# Interface mutations in a minibinder against 6-carboxy-5,6,7,8-tetrahydropterin synthase

Target, bacterial 6-carboxy-5,6,7,8-tetrahydropterin synthase: MYGLKTESSFDAAHFLTDYHGKCENLHGHRWRVVAILATDELQEAGTCKDMVMDFGEFKRILRALTEELDHSFIVEEGSLKPQTMKCLEEEGFTLSVMPFRTTAENLARYFWQRLDEAGVPVMVVEVYETPNNCAIYERGRN

Starting minibinder: GRVYVTYELKNGDKLSALIEVDDNGNAEVTVILSRKPGARKLSPEELAEEERKFEALAEKAIEEFPEEVREKAREAFAEAMANYRARRR

The two are predicted to dock like this:
Amino acid sequence: MYGLKTESSFDAAHFLTDYHGKCENLHGHRWRVVAILATDELQEAGTCKDMVMDFGEFKRILRALTEELDHSFIVEEGSLKPQTMKCLEEEGFTLSVMPFRTTAENLARYFWQRLDEAGVPVMVVEVYETPNNCAIYERGRN
Amino acid sequence: GRVYVTYELKNGDKLSALIEVDDNGNAEVTVILSRKPGARKLSPEELAEEERKFEALAEKAIEEFPEEVREKAREAFAEAMANYRARRR
Repeated sequence: MYGLKTESSFDAAHFLTDYHGKCENLHGHRWRVVAILATDELQEAGTCKDMVMDFGEFKRILRALTEELDHSFIVEEGSLKPQTMKCLEEEGFTLSVMPFRTTAENLARYFWQRLDEAGVPVMVVEVYETPNNCAIYERGRN
Repeated sequence: GRVYVTYELKNGDKLSALIEVDDNGNAEVTVILSRKPGARKLSPEELAEEERKFEALAEKAIEEFPEEVREKAREAFAEAMANYRARRR
């Protein structure tokens, strides 16, 4: 297998519903997203001959995905009262609404799916909430 | 400066462009397709029409930048569209 690896980060706030601990309070992280691509074969022709994909394109795609969430409040759909959501919007805050509880594991899956949809041959995504600890989502075995 | 452009296609998919111009007037553009689960596949003709509408929105966004960087932004956007077309499935 051949692979490429790159990373991008973004700053965002979140909280975990029903956690029963400190993470139930609104708090922020510098999230670090590491993506690893893998292919069995390299490109056979063109500008990208003998590459997995263009590295610059890979970097730009991952950066664009993290920029969508940068400096936002990542909110699980339904986790706040409608009036609270309205007040936050009226204050001019950027909200990133997710259909899932915003655990590092779910964010890793989210970025994996977004890369896959964008046509990137993603194998693994790691999401770090802190410098030393990450959640991992990887392509299913074949 | 930067601008984020998004367009929902008639099948519910979305095209997005991140358009960035640095302090030196250089432009970079990234175009990403987001799939709606279960969305029908557009015909080649339908897709081309939707892409033209997205391109029109991106042109309007580029016109918001200072005149001296617009040509570079247009060139970067055209390249990003070509790269997206090569990647899409």

All structures and outcomes described here were computed, and none was measured.

## Strands 1 and 3

The first candidate, Y4M with S34K, was predicted to stabilize the complex greatly and became the current lead. On binder strand 1, Met4 gave up the tyrosine's hydrogen bond to target Glu68 but lay against both Glu67 and Glu68. On strand 3, Lys34 replaced a hydrogen bond to target Arg114 with packing. Added side-chain contact may have outweighed the proximity of like charges.

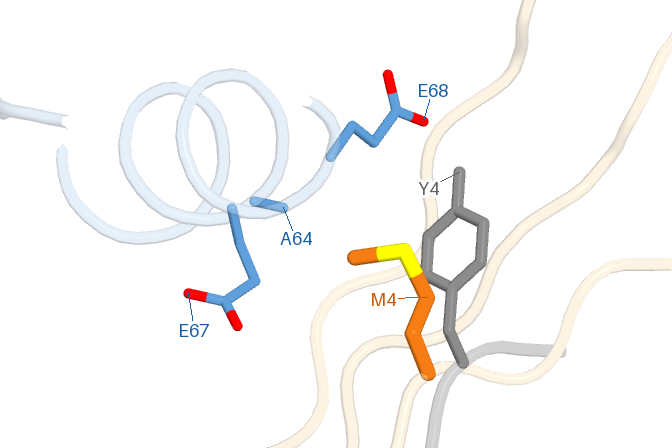
Y4M beside target Glu67 and Glu68, with the old side chain in gray, the new one in orange and target residues in blue. The close-ups each come from a single predicted structure, whose polar contacts are dashed; the text counts only contacts that most of the models share.

Adding T30V and I32L was predicted to be beneficial, and both were carried forward. Val30 kept target Arg60 and Ile61 but left Ala64, while position 32 exchanged target Glu68 for Ile61, retaining Ala64 and Leu65. Strand 3 thus seemed better matched to this nonpolar helical patch.

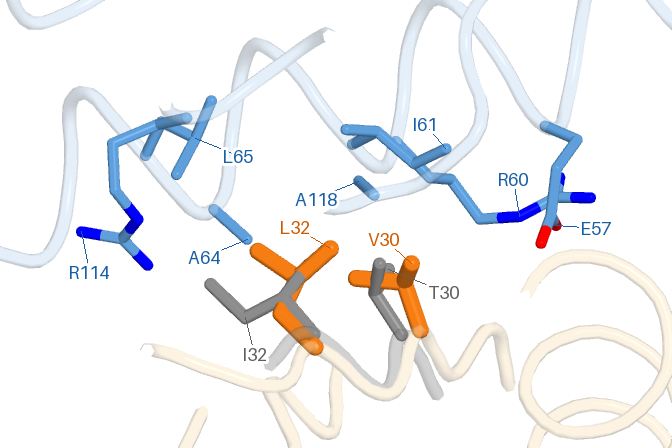
T30V and I32L with target Arg60, Ile61, Ala64 and Leu65.

## Strand 2, helix 2 and strand 3

E20Q with R87L was predicted to be strongly deleterious. On strand 2, neutral Gln20 lost the salt bridge to target Arg63. On helix 2, Leu87 met target Met53 and Gly119, whereas arginine had paired with Glu57, rested on Ile61 and hydrogen-bonded to the Ala118 backbone. The cost could not be assigned to either mutation alone.

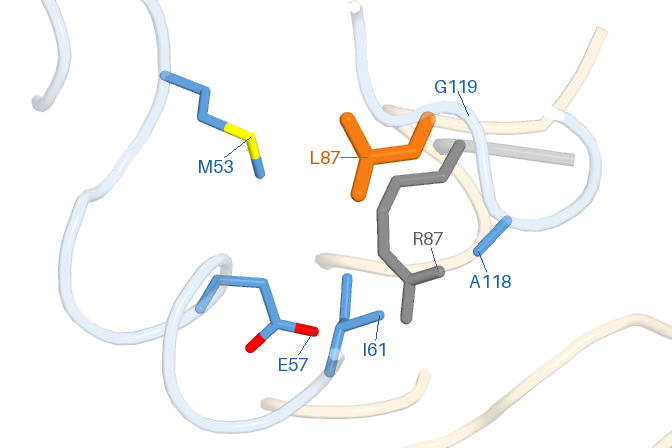
R87L among target Met53, Glu57, Ile61, Ala118 and Gly119.

A large destabilization was predicted for L18Y with L32F. Binder Tyr18 kept the leucine's partners, target Arg63, Ala64 and Glu67, while Phe32 shifted from target Ile61 to Ala118. The aromatic rings may have been too bulky for the sheet to sit well against the helix.

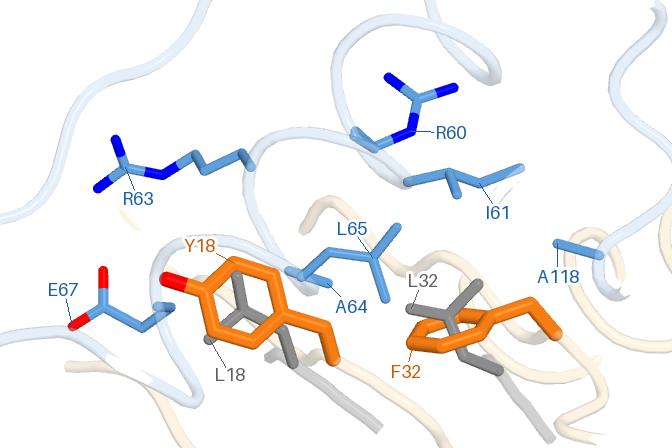
L18Y and L32F with target Ile61, Arg63, Ala64, Leu65 and Glu67.

The combination of L18K, V29S and K34E was predicted to destabilize the complex. Binder Lys18 and Glu34 formed salt bridges with target Glu67 and Arg114, respectively, and position 29 stayed peripheral. However, Lys18 lost the leucine's packing and brought positive charge near target Arg63, which plausibly cost more than the new ion pairs returned.

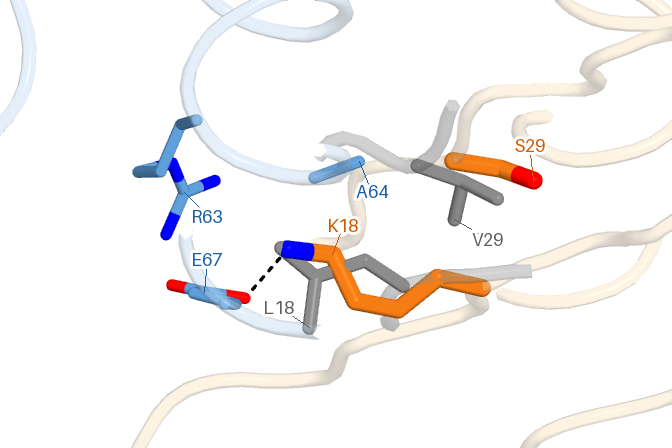
L18K and V29S with target Arg63, Ala64 and Glu67.

L32I, K34T and N83L together were predicted to be highly deleterious. Binder Thr34 gained a hydrogen bond to target Arg114, and Leu83 touched target Glu57 as asparagine had. Ile32, however, lost target Ala64, and binder Leu18, Glu20 and Glu28 each lost packing, suggesting a looser fit across the sheet.

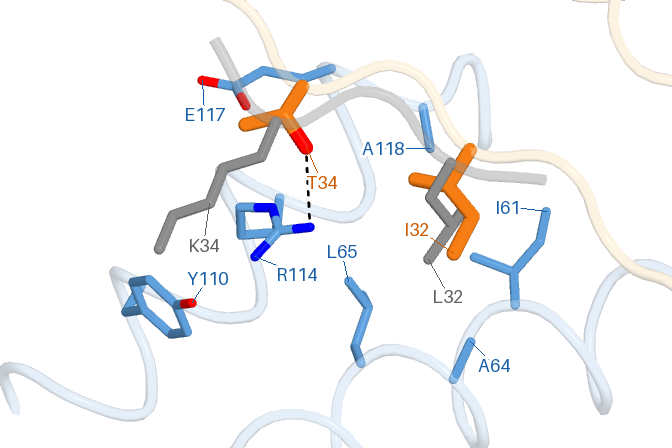
L32I and K34T near target Ile61, Ala64, Leu65 and Arg114.

## Strand 3 and its neighbors at the nonpolar patch

The candidate carrying V29A, L32V and L33P was predicted to stabilize the complex and became the current lead. Binder Ala29 remained marginal, and the smaller Val32 still reached target Ile61, Ala64 and Leu65. Where Leu33 had only grazed the target, Pro33 nestled against its Glu117 and Ala118 and accepted a backbone hydrogen bond from Arg114. Proline may have held the strand in a suitable shape, although a new salt bridge between binder Glu28 and target Arg60 could also have contributed.

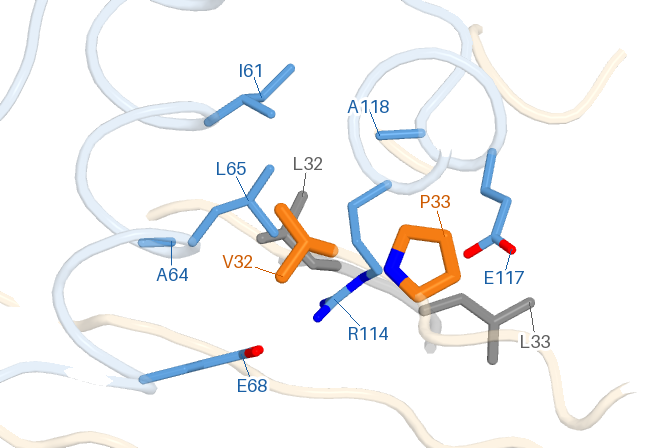
L32V and L33P with target Ile61, Leu65, Arg114, Glu117 and Ala118.

E28Q with V32M was predicted to destabilize the complex markedly. Binder Gln28 still lay against target Arg60 but lacked the charge for a salt bridge. Met32 kept target Ala64 while losing Ile61 and Leu65, so both charge pairing and nonpolar fit probably suffered.

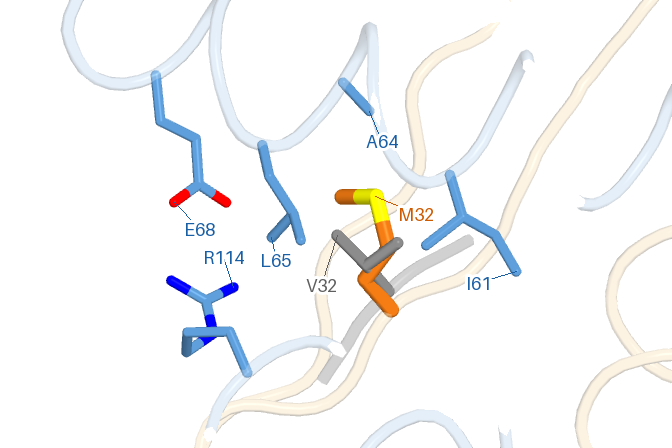
V32M facing target Ile61, Ala64 and Leu65.

For L18K, A29M and V32I, the prediction was strongly deleterious. Lys18 again traded packing for a salt bridge to target Glu67, close to the like charge of Arg63, and Met29 hardly met the target. Ile32 held only target Ile61, suggesting that even a small addition to valine could disturb the fit in this setting.

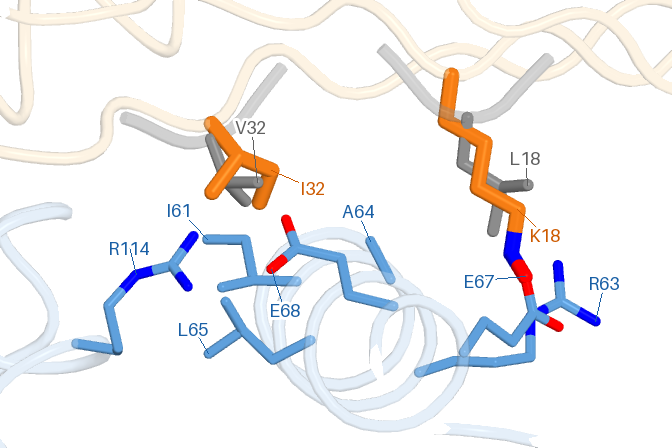
L18K and V32I with target Ile61, Arg63, Ala64, Leu65 and Glu67.

Pairing V30M with R87K was predicted to destabilize the complex severely. Met30 extended its reach to target Glu57 and Ala64. Lys87 preserved the salt bridge to target Glu57 but not the contacts with Ile61 and the Ala118 backbone, and binder Asn83 lost its packing on Glu57. Crowding by the longer methionine was one possible cause.

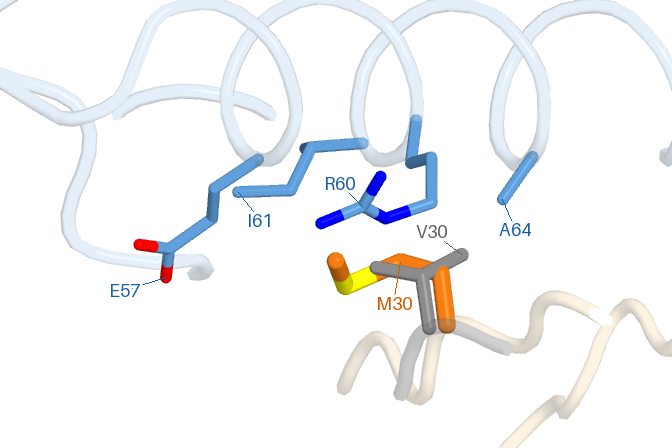
V30M among target Glu57, Arg60, Ile61 and Ala64.

L18W, V32M and K34Y were jointly predicted to be very deleterious. Here Met32 retained all of valine's partners, and Tyr34 added a hydrogen bond to target Glu68. Trp18, though, lost target Ala64, and binder Met4 and Glu20 lost their packing, as might happen if larger side chains propped strands 1 and 2 away from the helix.

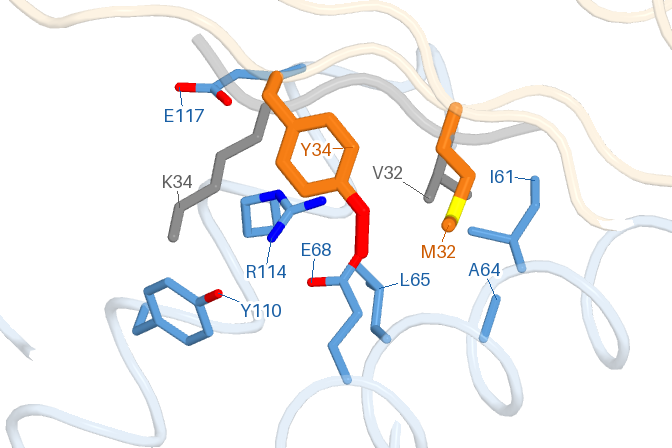
V32M and K34Y with target Ile61, Leu65, Glu68 and Arg114.

## The end of strand 3

E20D with P33L was predicted to destabilize the complex substantially. The shorter Asp20 kept the salt bridge to target Arg63 without the packing. Leu33 lost the backbone hydrogen bond to target Arg114 and only brushed Glu117 and Ala118. Binder Val32 also lost target Ala64 and Leu65, hinting that proline had helped to seat its neighbor.

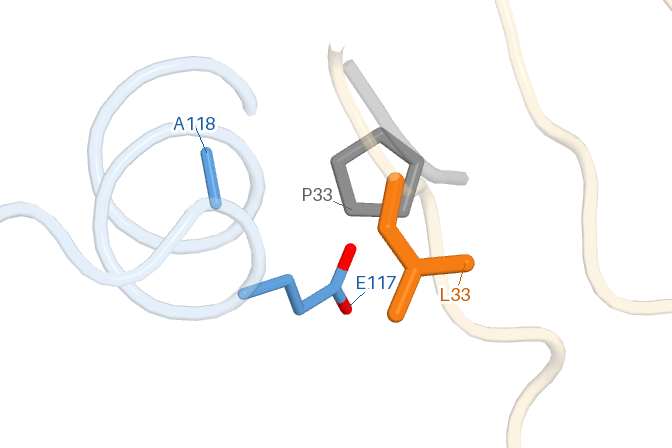
P33L beside target Glu117 and Ala118.

A strongly deleterious effect was predicted for R2S, V32L and P33L. On strand 1, Ser2 made no lasting contact where arginine had paired with target Glu67. Leu32 missed target Ala64, and Leu33 again failed to reproduce proline's contacts, consistent with a preference for proline there.

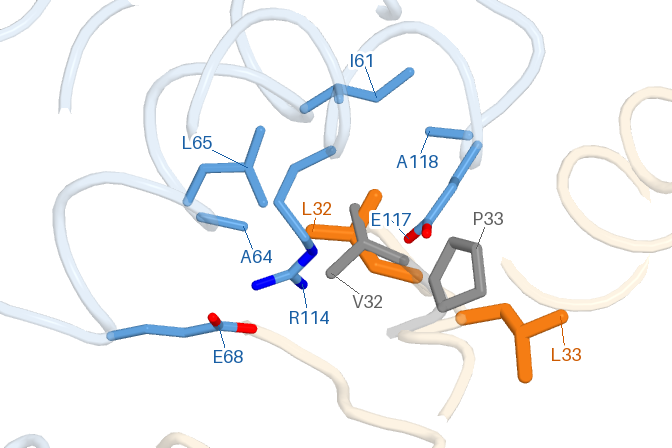
V32L and P33L with target Ala64, Arg114, Glu117 and Ala118.

P33Y with K34I was predicted to destabilize the complex greatly. Tyr33 found no stable partner, Ile34 moved from target Arg114 to Leu65 and Glu68, and binder Arg35 lost its backbone hydrogen bond to target Glu117. New hydrogen bonds from binder Thr6 and Ser16 to target Glu68 apparently did not compensate.

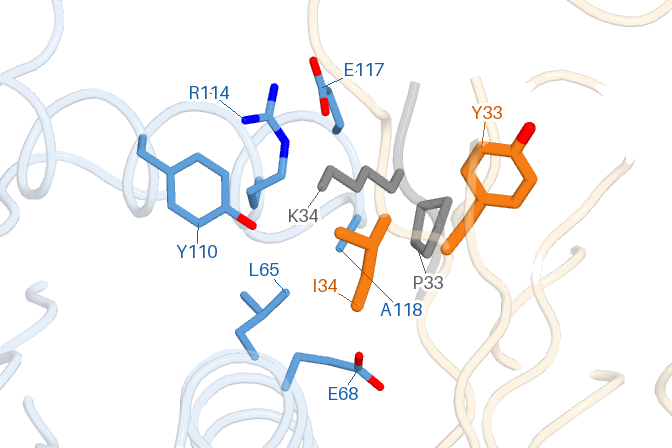
P33Y and K34I near target Leu65, Glu68, Arg114 and Glu117.

## Helix 2 and the charged rim

The candidate with R2M, N83H and R87I was predicted to be highly deleterious. Met2 touched target Glu67 without the former salt bridge, and Ile87 made only faint contact with target Ala118 and Gly119. His83 gained a hydrogen bond to target Glu57. These contacts did not reveal which mutation was responsible.

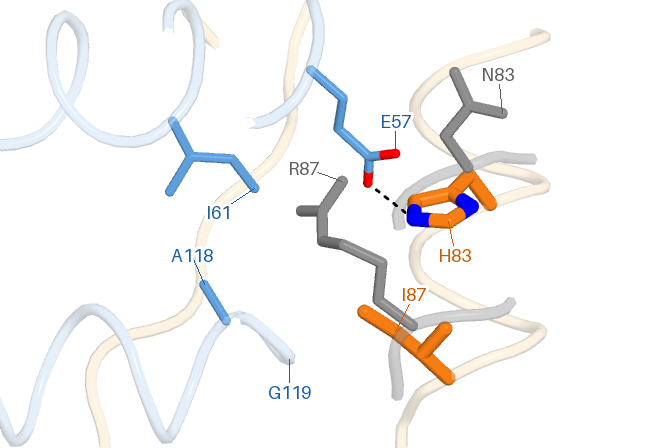
N83H and R87I with target Glu57, Ile61, Ala118 and Gly119.

Combining E28W and V32M gave a large predicted destabilization. Trp28 lay against target Arg60 with no charge to pair with it, and Met32 touched only target Ala64. The losses resembled those of E28Q with V32M, suggesting a shared cause.

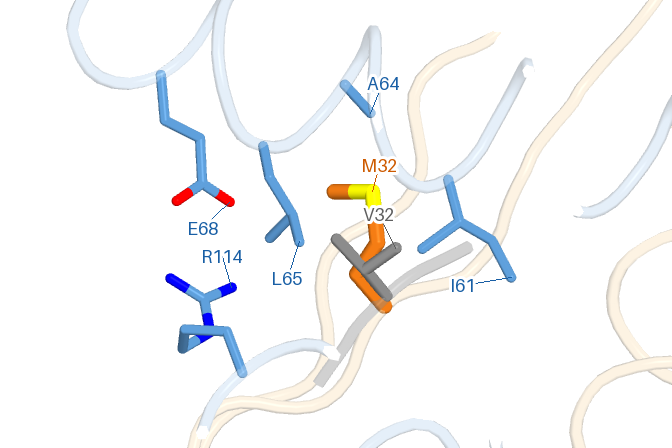
V32M with target Ile61, Ala64, Leu65 and Glu68.

R2N with R87L was predicted to be neutral, and the current lead was retained. Both new side chains scarcely reached the target, and the salt bridges to its Glu67 and Glu57 disappeared, as did that between binder Glu28 and target Arg60. Binder Leu18 regained target Glu67. The contacts did not readily explain this tolerance, which cautioned against blaming earlier declines on the loss of these arginines alone.

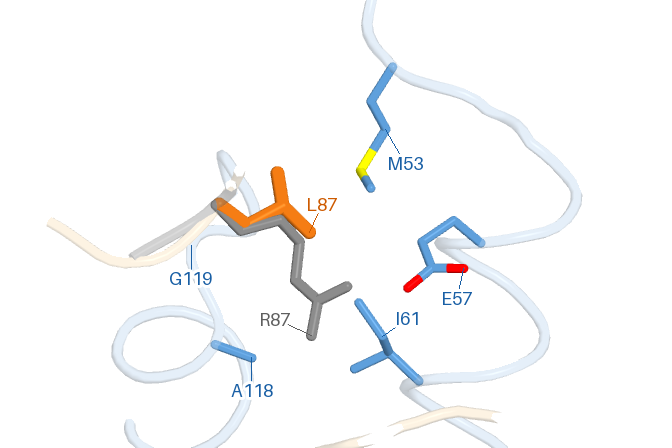
R87L near target Met53, Glu57, Ile61, Ala118 and Gly119.

## The complete interface

The best design carried Y4M, V29A, T30V, I32V, L33P and S34K, and was predicted to form a far more stable complex than the starting minibinder, with a confidently modelled interface.

Final sequence: GRVMVTYELKNGDKLSALIEVDDNGNAEAVVVPKRKPGARKLSPEELAEEERKFEALAEKAIEEFPEEVREKAREAFAEAMANYRARRR

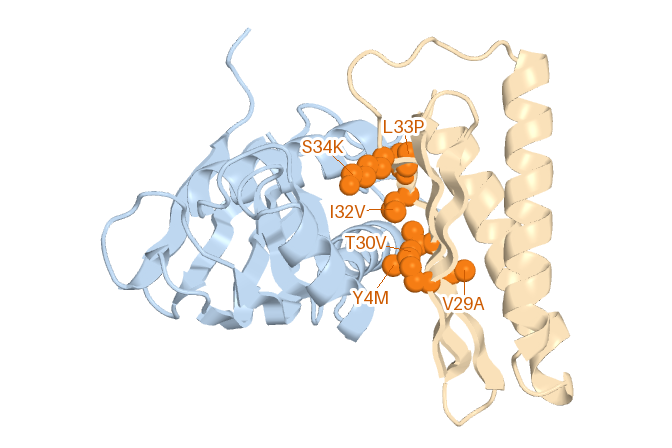
The final complex, with the target in pale blue, the binder in pale orange and side chains that differ from the start as orange spheres.

The predictions favored compact nonpolar side chains on binder strand 3: Val30 and Val32 over the target patch of Ile61, Ala64 and Leu65, and Pro33 against target Glu117 and Ala118, with its backbone bonded to Arg114. Binder Met4 and Leu18 extended the packing around target Ala64, and Lys34 was accommodated beside target Arg114 despite its charge. At the rim, the favored design paired Glu20 and Glu28 with target Arg63 and Arg60. Binder Arg2 and Arg87 also formed salt bridges but were replaceable in one combination.

Because mutations always came in groups, these preferences remain inferences. The predictions disfavored candidates that enlarged Val30 or Val32, replaced Pro33, altered Glu20 or Glu28, or put lysine or an aromatic residue at binder position 18. Overall, they favored preserving a close nonpolar fit over adding salt bridges or hydrogen bonds at its expense.